# A helical minibinder against a DUF2007 domain

An isoleucine near the start of one helix stood out in the binding site on the DUF2007 domain-containing protein from Flavobacteriaceae. In the starting complex, a 74-residue minibinder gathered side chains from both its second and third helices around it. All structures and outcomes described here were computed, and none was checked by experiment.

Target sequence: MMQEHVKIFTGMPIIASRLKTILEQAEIPTILKDEAESGRLAGFGSHSLSAQLFILNTDLEKAKPIIETYKKEIEE

Starting binder sequence: SPEQEAVLAAIKETAQKIFEKYKNDMKGMREALSRLFKALERYIEGVDSSSFVLRILRLLKKAYRRIKEMEAQQ

This is the structural model for those sequences.
Amino acid sequence: MMQEHVKIFTGMPIIASRLKTILEQAEIPTILKDEAESGRLAGFGSHSLSAQLFILNTDLEKAKPIIETYKKEIEE
Amino acid sequence: SPEQEAVLAAIKETAQKIFEKYKNDMKGMREALSRLFKALERYIEGVDSSSFVLRILRLLKKAYRRIKEMEAQQ
Repeated sequence: MMQEHVKIFTGMPIIASRLKTILEQAEIPTILKDEAESGRLAGFGSHSLSAQLFILNTDLEKAKPIIETYKKEIEE
Repeated sequence: SPEQEAVLAAIKETAQKIFEKYKNDMKGMREALSRLFKALERYIEGVDSSSFVLRILRLLKKAYRRIKEMEAQQ
């Protein structure tokens, strides 16, 4: 099985950053990409309110309940 | 706690003032909200209460949703 990074969250940087902390506390390494950081050529908007969070595909099963719980807590 | 409720109220008031002040300037509104959100990112790093952090995040998500809706109408 080939390990690849997969995107598991797109949204507000403050929300993504907290999810990153939660996942890393569960020993799941993450990569956080701010769209403004990678979007020097992002068309019309340079002030992104959006970020992307990635994990290894082999960590998806462990991460899934953590991500679902976090998203439900924020929706309330 | 009374301190937490005061912070939440201040966040609500600040966001509302931004929406009112910049209602005809979407770029300014986005920049002002971005500065508010970045300040709160720093603030919540020092907050120990996960329930209080969640309440802050829910307020910011509501403000974010509102500006996205207003931008879609431009």

That isoleucine was target I14, which shared its helix with I15, S17 and R18. The target also presented M12 and the stretch H47, S48 and L49 in loops, along with a C-terminal helix bearing Y70, E73, I74 and E75, followed by the last residue, E76. Each variant was made from, and compared with, the best design up to that point, called the working design.

## Helix 3 opposite target R18 and the acidic C-terminus

V53Y replaced a valine in binder helix 3 that rested against target R18. The predicted consequence was weakened binding, and the starting sequence remained the working design. The variant could not be placed reliably on the target, so it is only an inference that tyrosine was too bulky for the space valine had occupied.

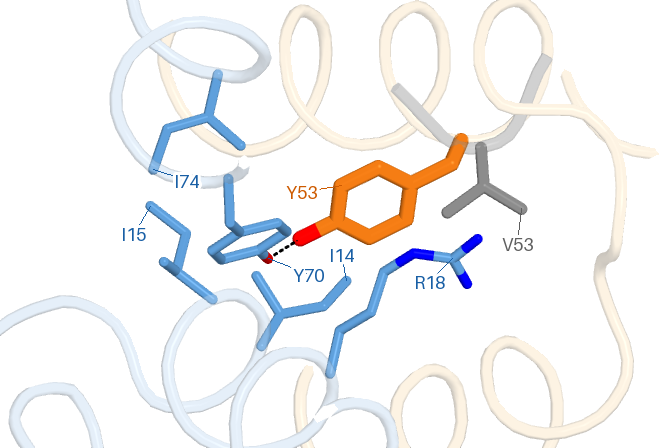
Binder mutation V53Y, with the old side chain in gray, the new one in orange, and target I14, I15, R18, Y70 and I74 in blue. The close-ups each come from a single predicted structure, whose polar contacts are dashed; the text follows the consensus of the predictions, so the two can differ.

S50Y put tyrosine about a turn earlier in the same helix, where serine only grazed target R18. The mutation moved predicted binding essentially nowhere and was not kept. No dependable model showed whether the ring had found a partner.

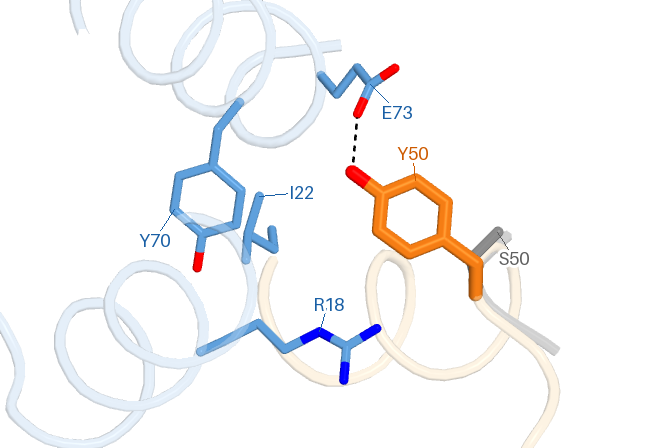
Binder mutation S50Y near target R18, I22, Y70 and E73.

R58H altered a binder arginine that hydrogen-bonded to the backbone of target E73 and E76 and lay against I74 and E76. It made for a worse predicted binder, and arginine stayed. The new geometry was uncertain, but histidine is shorter and mostly uncharged, and probably could not reach the same backbone oxygens.

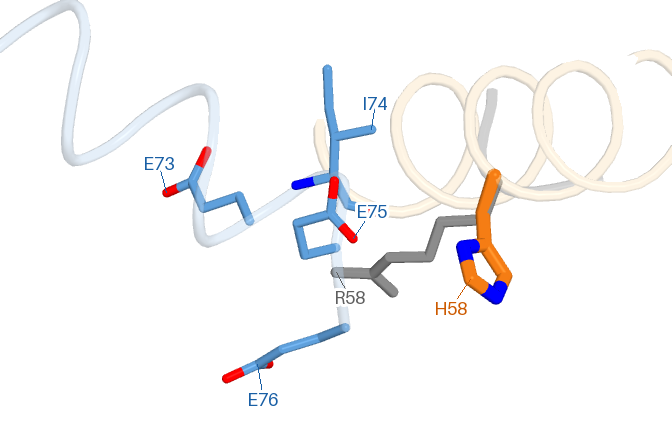
Binder mutation R58H, laid onto the working design's pose, with target E73, I74, E75 and E76.

S50F exchanged the binder serine at the fringe of target R18 for phenylalanine. Computed affinity was lower than that of the working design. Tyrosine had been tolerated here, so its hydroxyl may have made a ring easier to accommodate at a partly exposed position, although no trustworthy structure supported that reading.

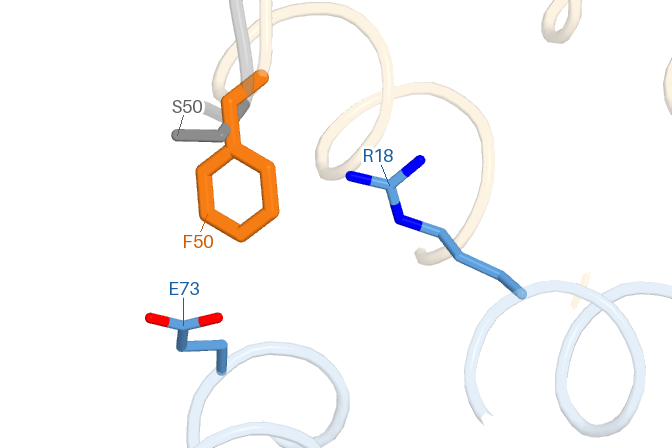
Binder mutation S50F beside target R18 and E73.

R58Y substituted tyrosine for the binder arginine that held the target's C-terminal backbone. With tyrosine present, the binder's modelled hold loosened, and its new contacts could not be assigned. A single hydroxyl on a rigid ring was presumably a poor substitute for a flexible side chain able to donate several hydrogen bonds.

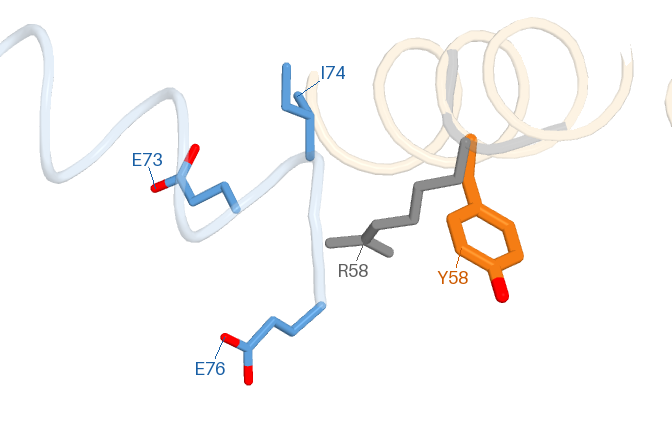
Binder mutation R58Y with target E73, I74 and E76.

## Helix 1, away from the contact face

A6E introduced a negative charge in binder helix 1, at an alanine that had no lasting contact with the target. For this binder the mutation was predicted to be neutral, and it was set aside. The variant's placement was uncertain, but the result was consistent with a position outside the interface.

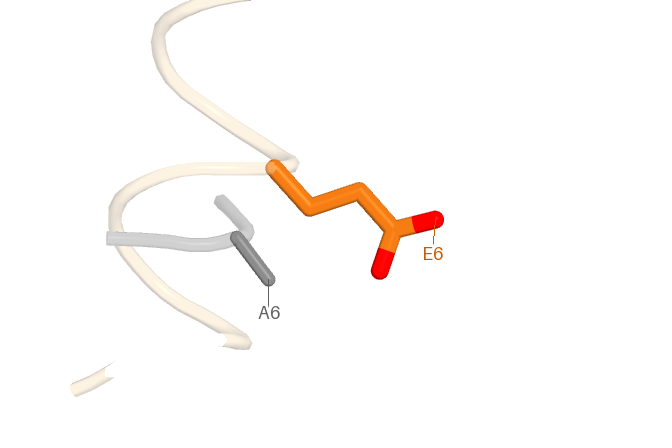
Binder mutation A6E, with no target residue near enough to be drawn.

## The contact face of helices 2 and 3

R58D reversed the charge of the binder residue that reached target E73, I74 and E76. Weaker binding was the computed result, and no reliable complex emerged. Aspartate cannot donate arginine's hydrogen bonds, and its charge would probably be repelled by the glutamates at the target's end.

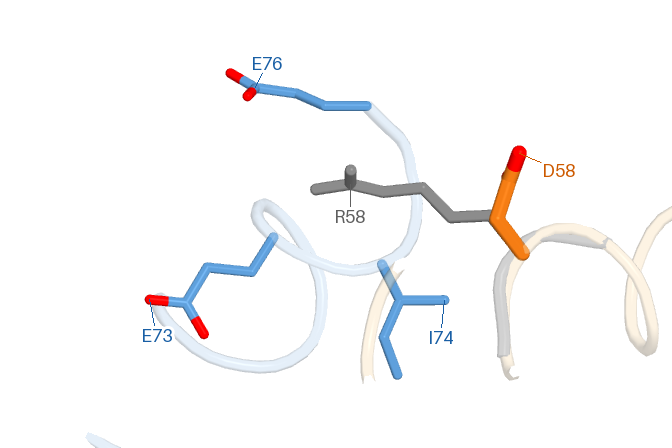
Binder mutation R58D, superimposed on the working design's pose, with target E73, I74 and E76.

R58N placed a neutral amide where the binder arginine had bonded to the backbone of target E73 and E76. It pushed predicted binding downward. The contacts were unresolved, but asparagine can donate hydrogen bonds, which suggested that this ability was insufficient without arginine's length or charge.

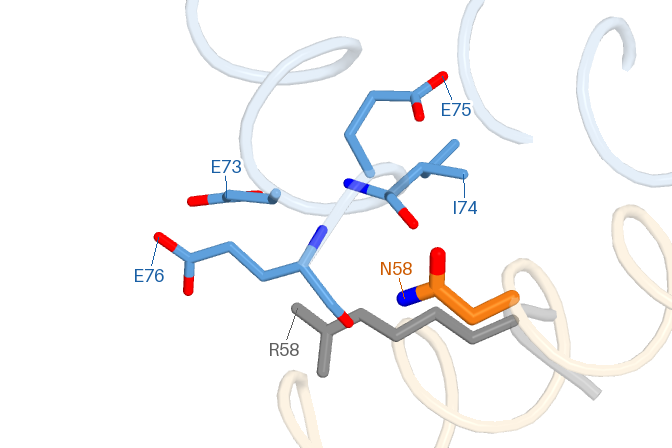
Binder mutation R58N, laid onto the working design's pose, near target E73, I74, E75 and E76.

F37I changed a phenylalanine in binder helix 2 that lay against target M12 and L49. The models judged this a worse binder, and phenylalanine was retained. They gave no firm arrangement for the variant. Isoleucine is also hydrophobic, but its shorter, branched shape may have failed to span the two loop residues as the flat ring did.

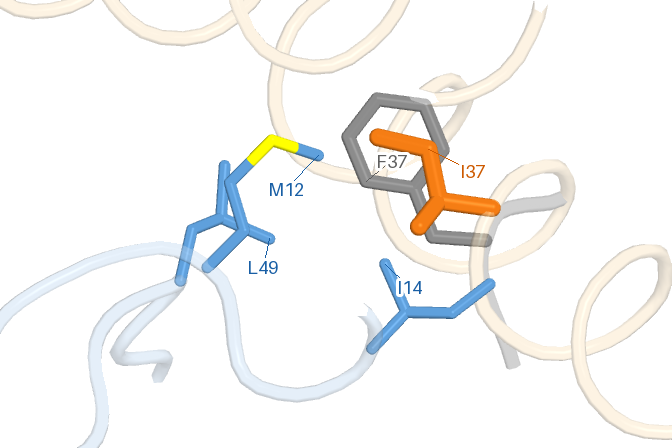
Binder mutation F37I, overlaid on the working design's pose, with target M12, I14 and L49.

R58F gave the binder a nonpolar ring in place of the arginine lying along target I74 and E76. Predicted affinity fell below that of the working design, with no well-defined binding mode. Whatever packing phenylalanine could offer apparently did not repay the loss of charge and side-chain hydrogen bonds.

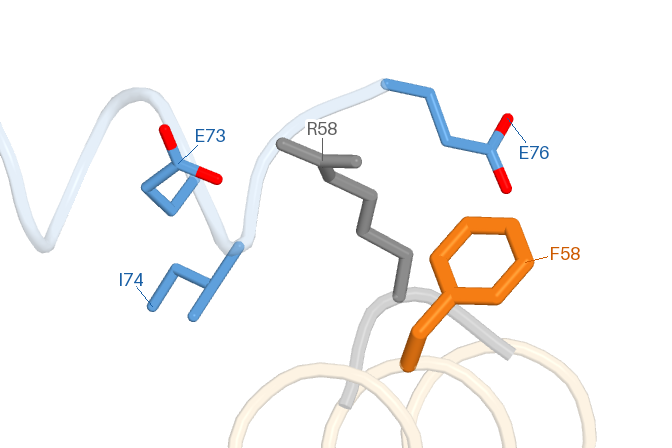
Binder mutation R58F beside target E73, I74 and E76.

L57H replaced a leucine in binder helix 3 that pressed on target I14. Once histidine was present, the binder's grip was expected to slacken. The ring could not be located with confidence, but burying its polar nitrogens against an isoleucine would probably strip them of water without supplying new partners.

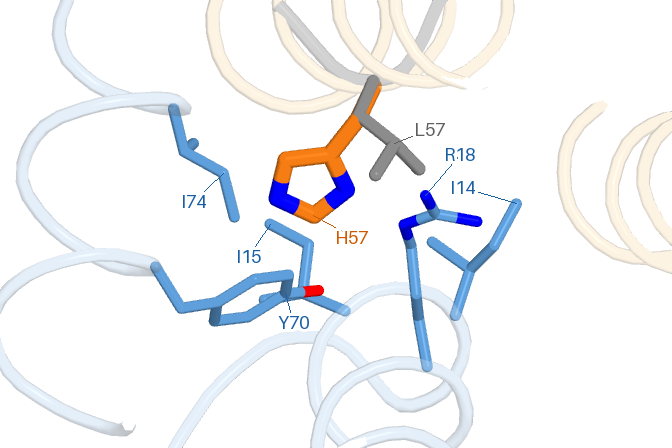
Binder mutation L57H, laid onto the working design's pose, among target I14, I15, R18, Y70 and I74.

S50E put an acid at the binder serine that brushed target R18. In the predictions it neither helped nor hindered binding, and serine was kept. The glutamate did form a salt bridge with R18. Such pairs often yield little at the edge of an interface, where water competes for both charges, and that may have been the case here.

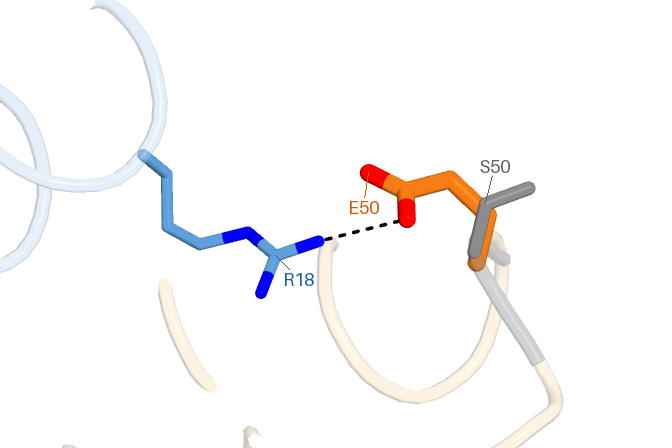
Binder mutation S50E and target R18.

R58M offered a long, flexible, uncharged side chain in place of the binder arginine that contacted target E73, I74 and E76. The modelled consequence was weakened binding, and the geometry remained unsettled. Methionine resembles arginine's nonpolar stem, so this result, like the other substitutions here, pointed to the charged, hydrogen-bonding tip as the likely requirement.

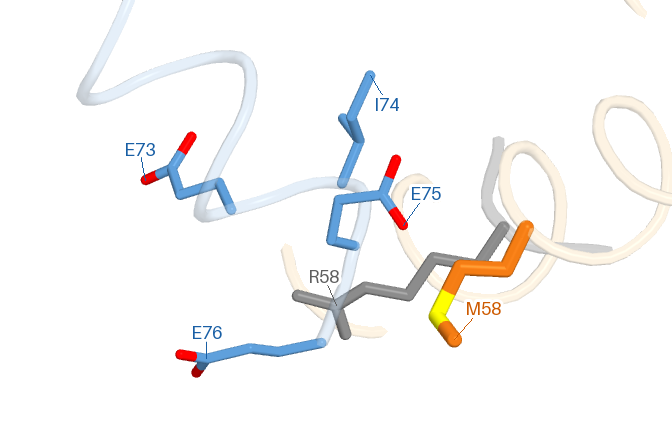
Binder mutation R58M with target E73, I74, E75 and E76.

## Around target I14 and L49

E41Q converted a glutamate in binder helix 2, which sat against target I14, into its amide. This pushed predicted binding sharply upward, and the variant became the working design.

Binder Q41 kept the contact with I14 and also touched and hydrogen-bonded to target S17. Elsewhere, binder L54 gained contact with target I74, and binder L57 with target R18 and I74. Glutamine has almost the same shape as glutamate, so the gain probably came from chemistry: a neutral amide costs less to bury beside a hydrophobic residue, and it can donate as well as accept hydrogen bonds. The added contacts on helix 3 suggested that the binder as a whole had settled more closely.

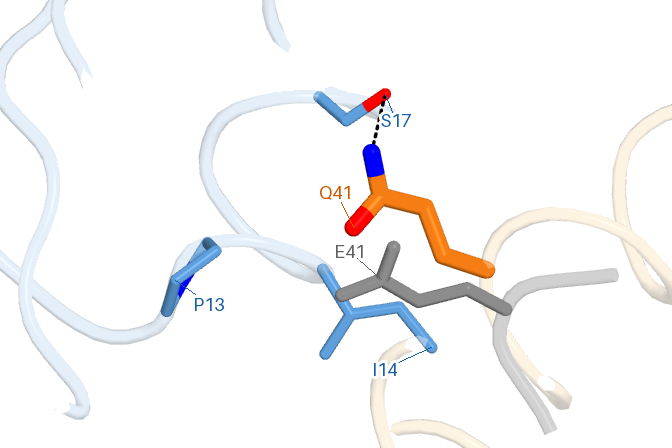
Binder mutation E41Q with target P13, I14 and S17.

I67M, made on the design carrying E41Q, changed an isoleucine late in binder helix 3 that had no consistent contact with the target. It made for a better predicted binder and was carried forward. The methionine reached target L49, a residue that binder R30, F37 and Y64 had already touched in the starting complex. Its longer, unbranched chain probably crossed a gap that isoleucine could not, extending the nonpolar cover over this loop.

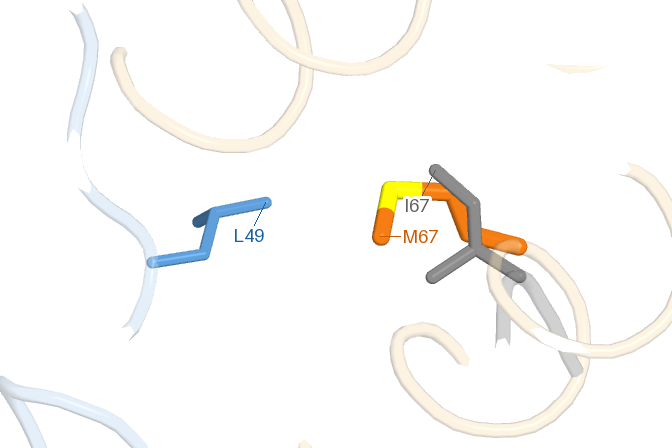
Binder mutation I67M and target L49.

L60A trimmed a leucine in binder helix 3 that leaned on target I14. Computed affinity was higher, and the working design became E41Q/L60A/I67M. The alanine made only glancing contact with target M12 and I14, while binder S34 in helix 2 gained a hydrogen bond to the backbone of target S48. Leucine may have crowded the center of the interface, so that its removal let helix 2 approach the loop. On that reading, a side chain could touch the target and still obstruct a better fit.

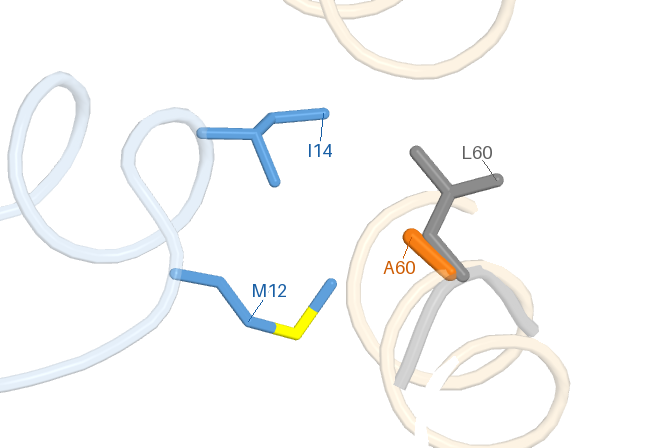
Binder mutation L60A near target M12 and I14.

## Beside target M12 and the C-terminal helix

K61W replaced a binder lysine that lay across target M12, I15 and I74 and formed a salt bridge with E75. With tryptophan in place, the predicted hold stayed about the same, and lysine was retained. The ring touched all of those residues but made no salt bridge, and binder S34 lost both its contact with target H47 and its hydrogen bond to the S48 backbone. The broad aromatic surface may have roughly offset these losses.

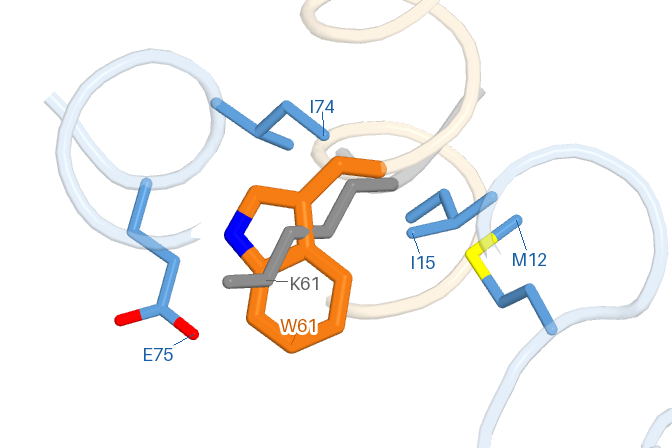
Binder mutation K61W among target M12, I15, I74 and E75.

F37Y added a hydroxyl to the binder ring that met target M12 and L49. The mutation hindered binding in the models and was not adopted. Tyrosine kept both partners, and binder L40 even gained contact with target I14, so the contacts did not explain the decline. One possibility was the cost of holding a polar group in nonpolar surroundings.

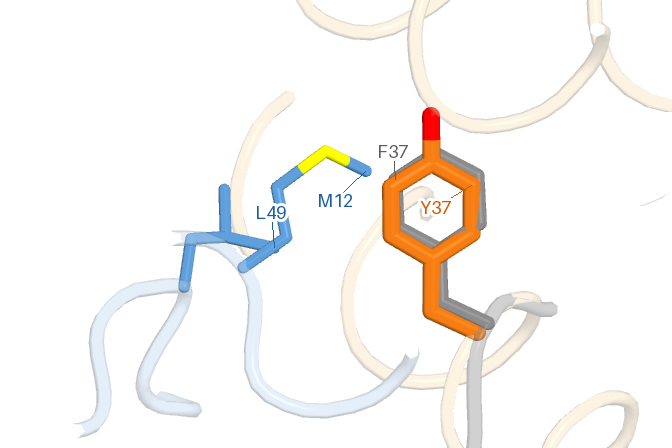
Binder mutation F37Y with target M12 and L49.

L54H altered a leucine in binder helix 3 that rested on target E73. Binding was predicted to be preserved, and the working design did not change. Histidine hydrogen-bonded to E73 and lay against both E73 and I74. Binder L57 gained contact with target I15, binder K61 a hydrogen bond to the backbone of target I74, and binder R65 a salt bridge with target E76. Meanwhile, binder R58 lost its packing against E76, and K61 its salt bridge with target E75. The rearrangement appeared to trade one set of interactions for another of similar worth.

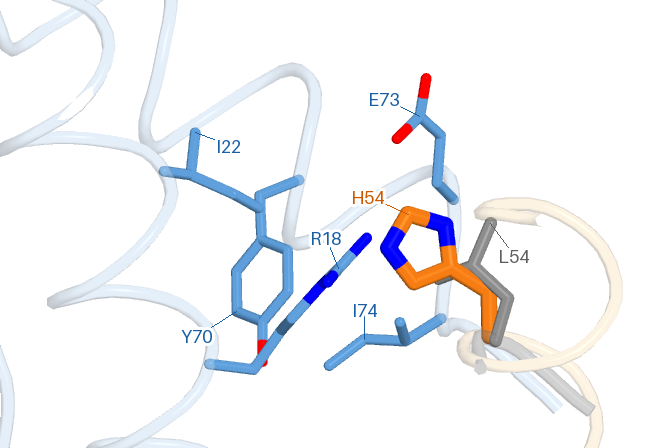
Binder mutation L54H with target R18, I22, Y70, E73 and I74.

## The interface as a whole

The best design overall was E41Q/L60A/I67M. It was predicted to bind far better than the starting design, and its interface was modelled with confidence.

Final binder sequence: SPEQEAVLAAIKETAQKIFEKYKNDMKGMREALSRLFKALQRYIEGVDSSSFVLRILRLAKKAYRRMKEMEAQQ

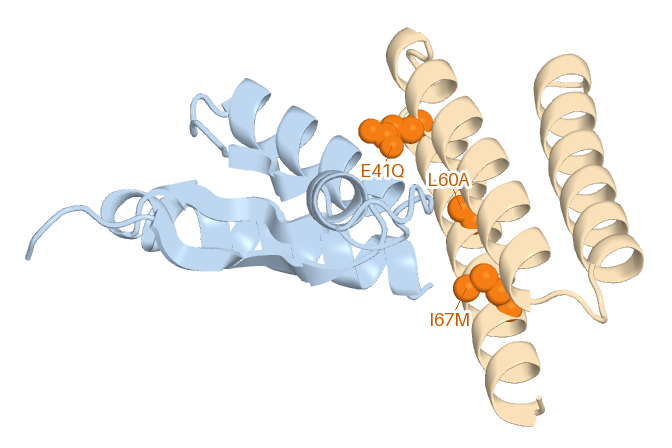
The whole final complex, with the target in pale blue, the binder in pale orange, and the side chains changed by E41Q/L60A/I67M as orange spheres.

Around target I14, the predictions favored an uncharged, uncrowded binder surface. Glutamine at position 41 lay against I14 and bonded to target S17, alanine was preferred to leucine at 60, and leucine at 57 linked target I14 and R18 with Y70 and I74. At the target's loops, they favored phenylalanine at binder position 37, against M12 and L49, and methionine at 67, reaching L49. Binder R30, E31, S34, R35 and Y64 also contacted these loops, although none was varied.

At the target's acidic end, the predictions favored arginine at binder position 58 over every replacement tried, probably for its combination of reach, charge and hydrogen bonds to the backbone. Binder positions 50, 54 and 61 accepted some alternatives, but their new contacts brought no clear predicted gain. The choices the models disfavored in the binder were glutamate at 41, histidine at 57, tyrosine at 53, phenylalanine at 50, and isoleucine or tyrosine at 37.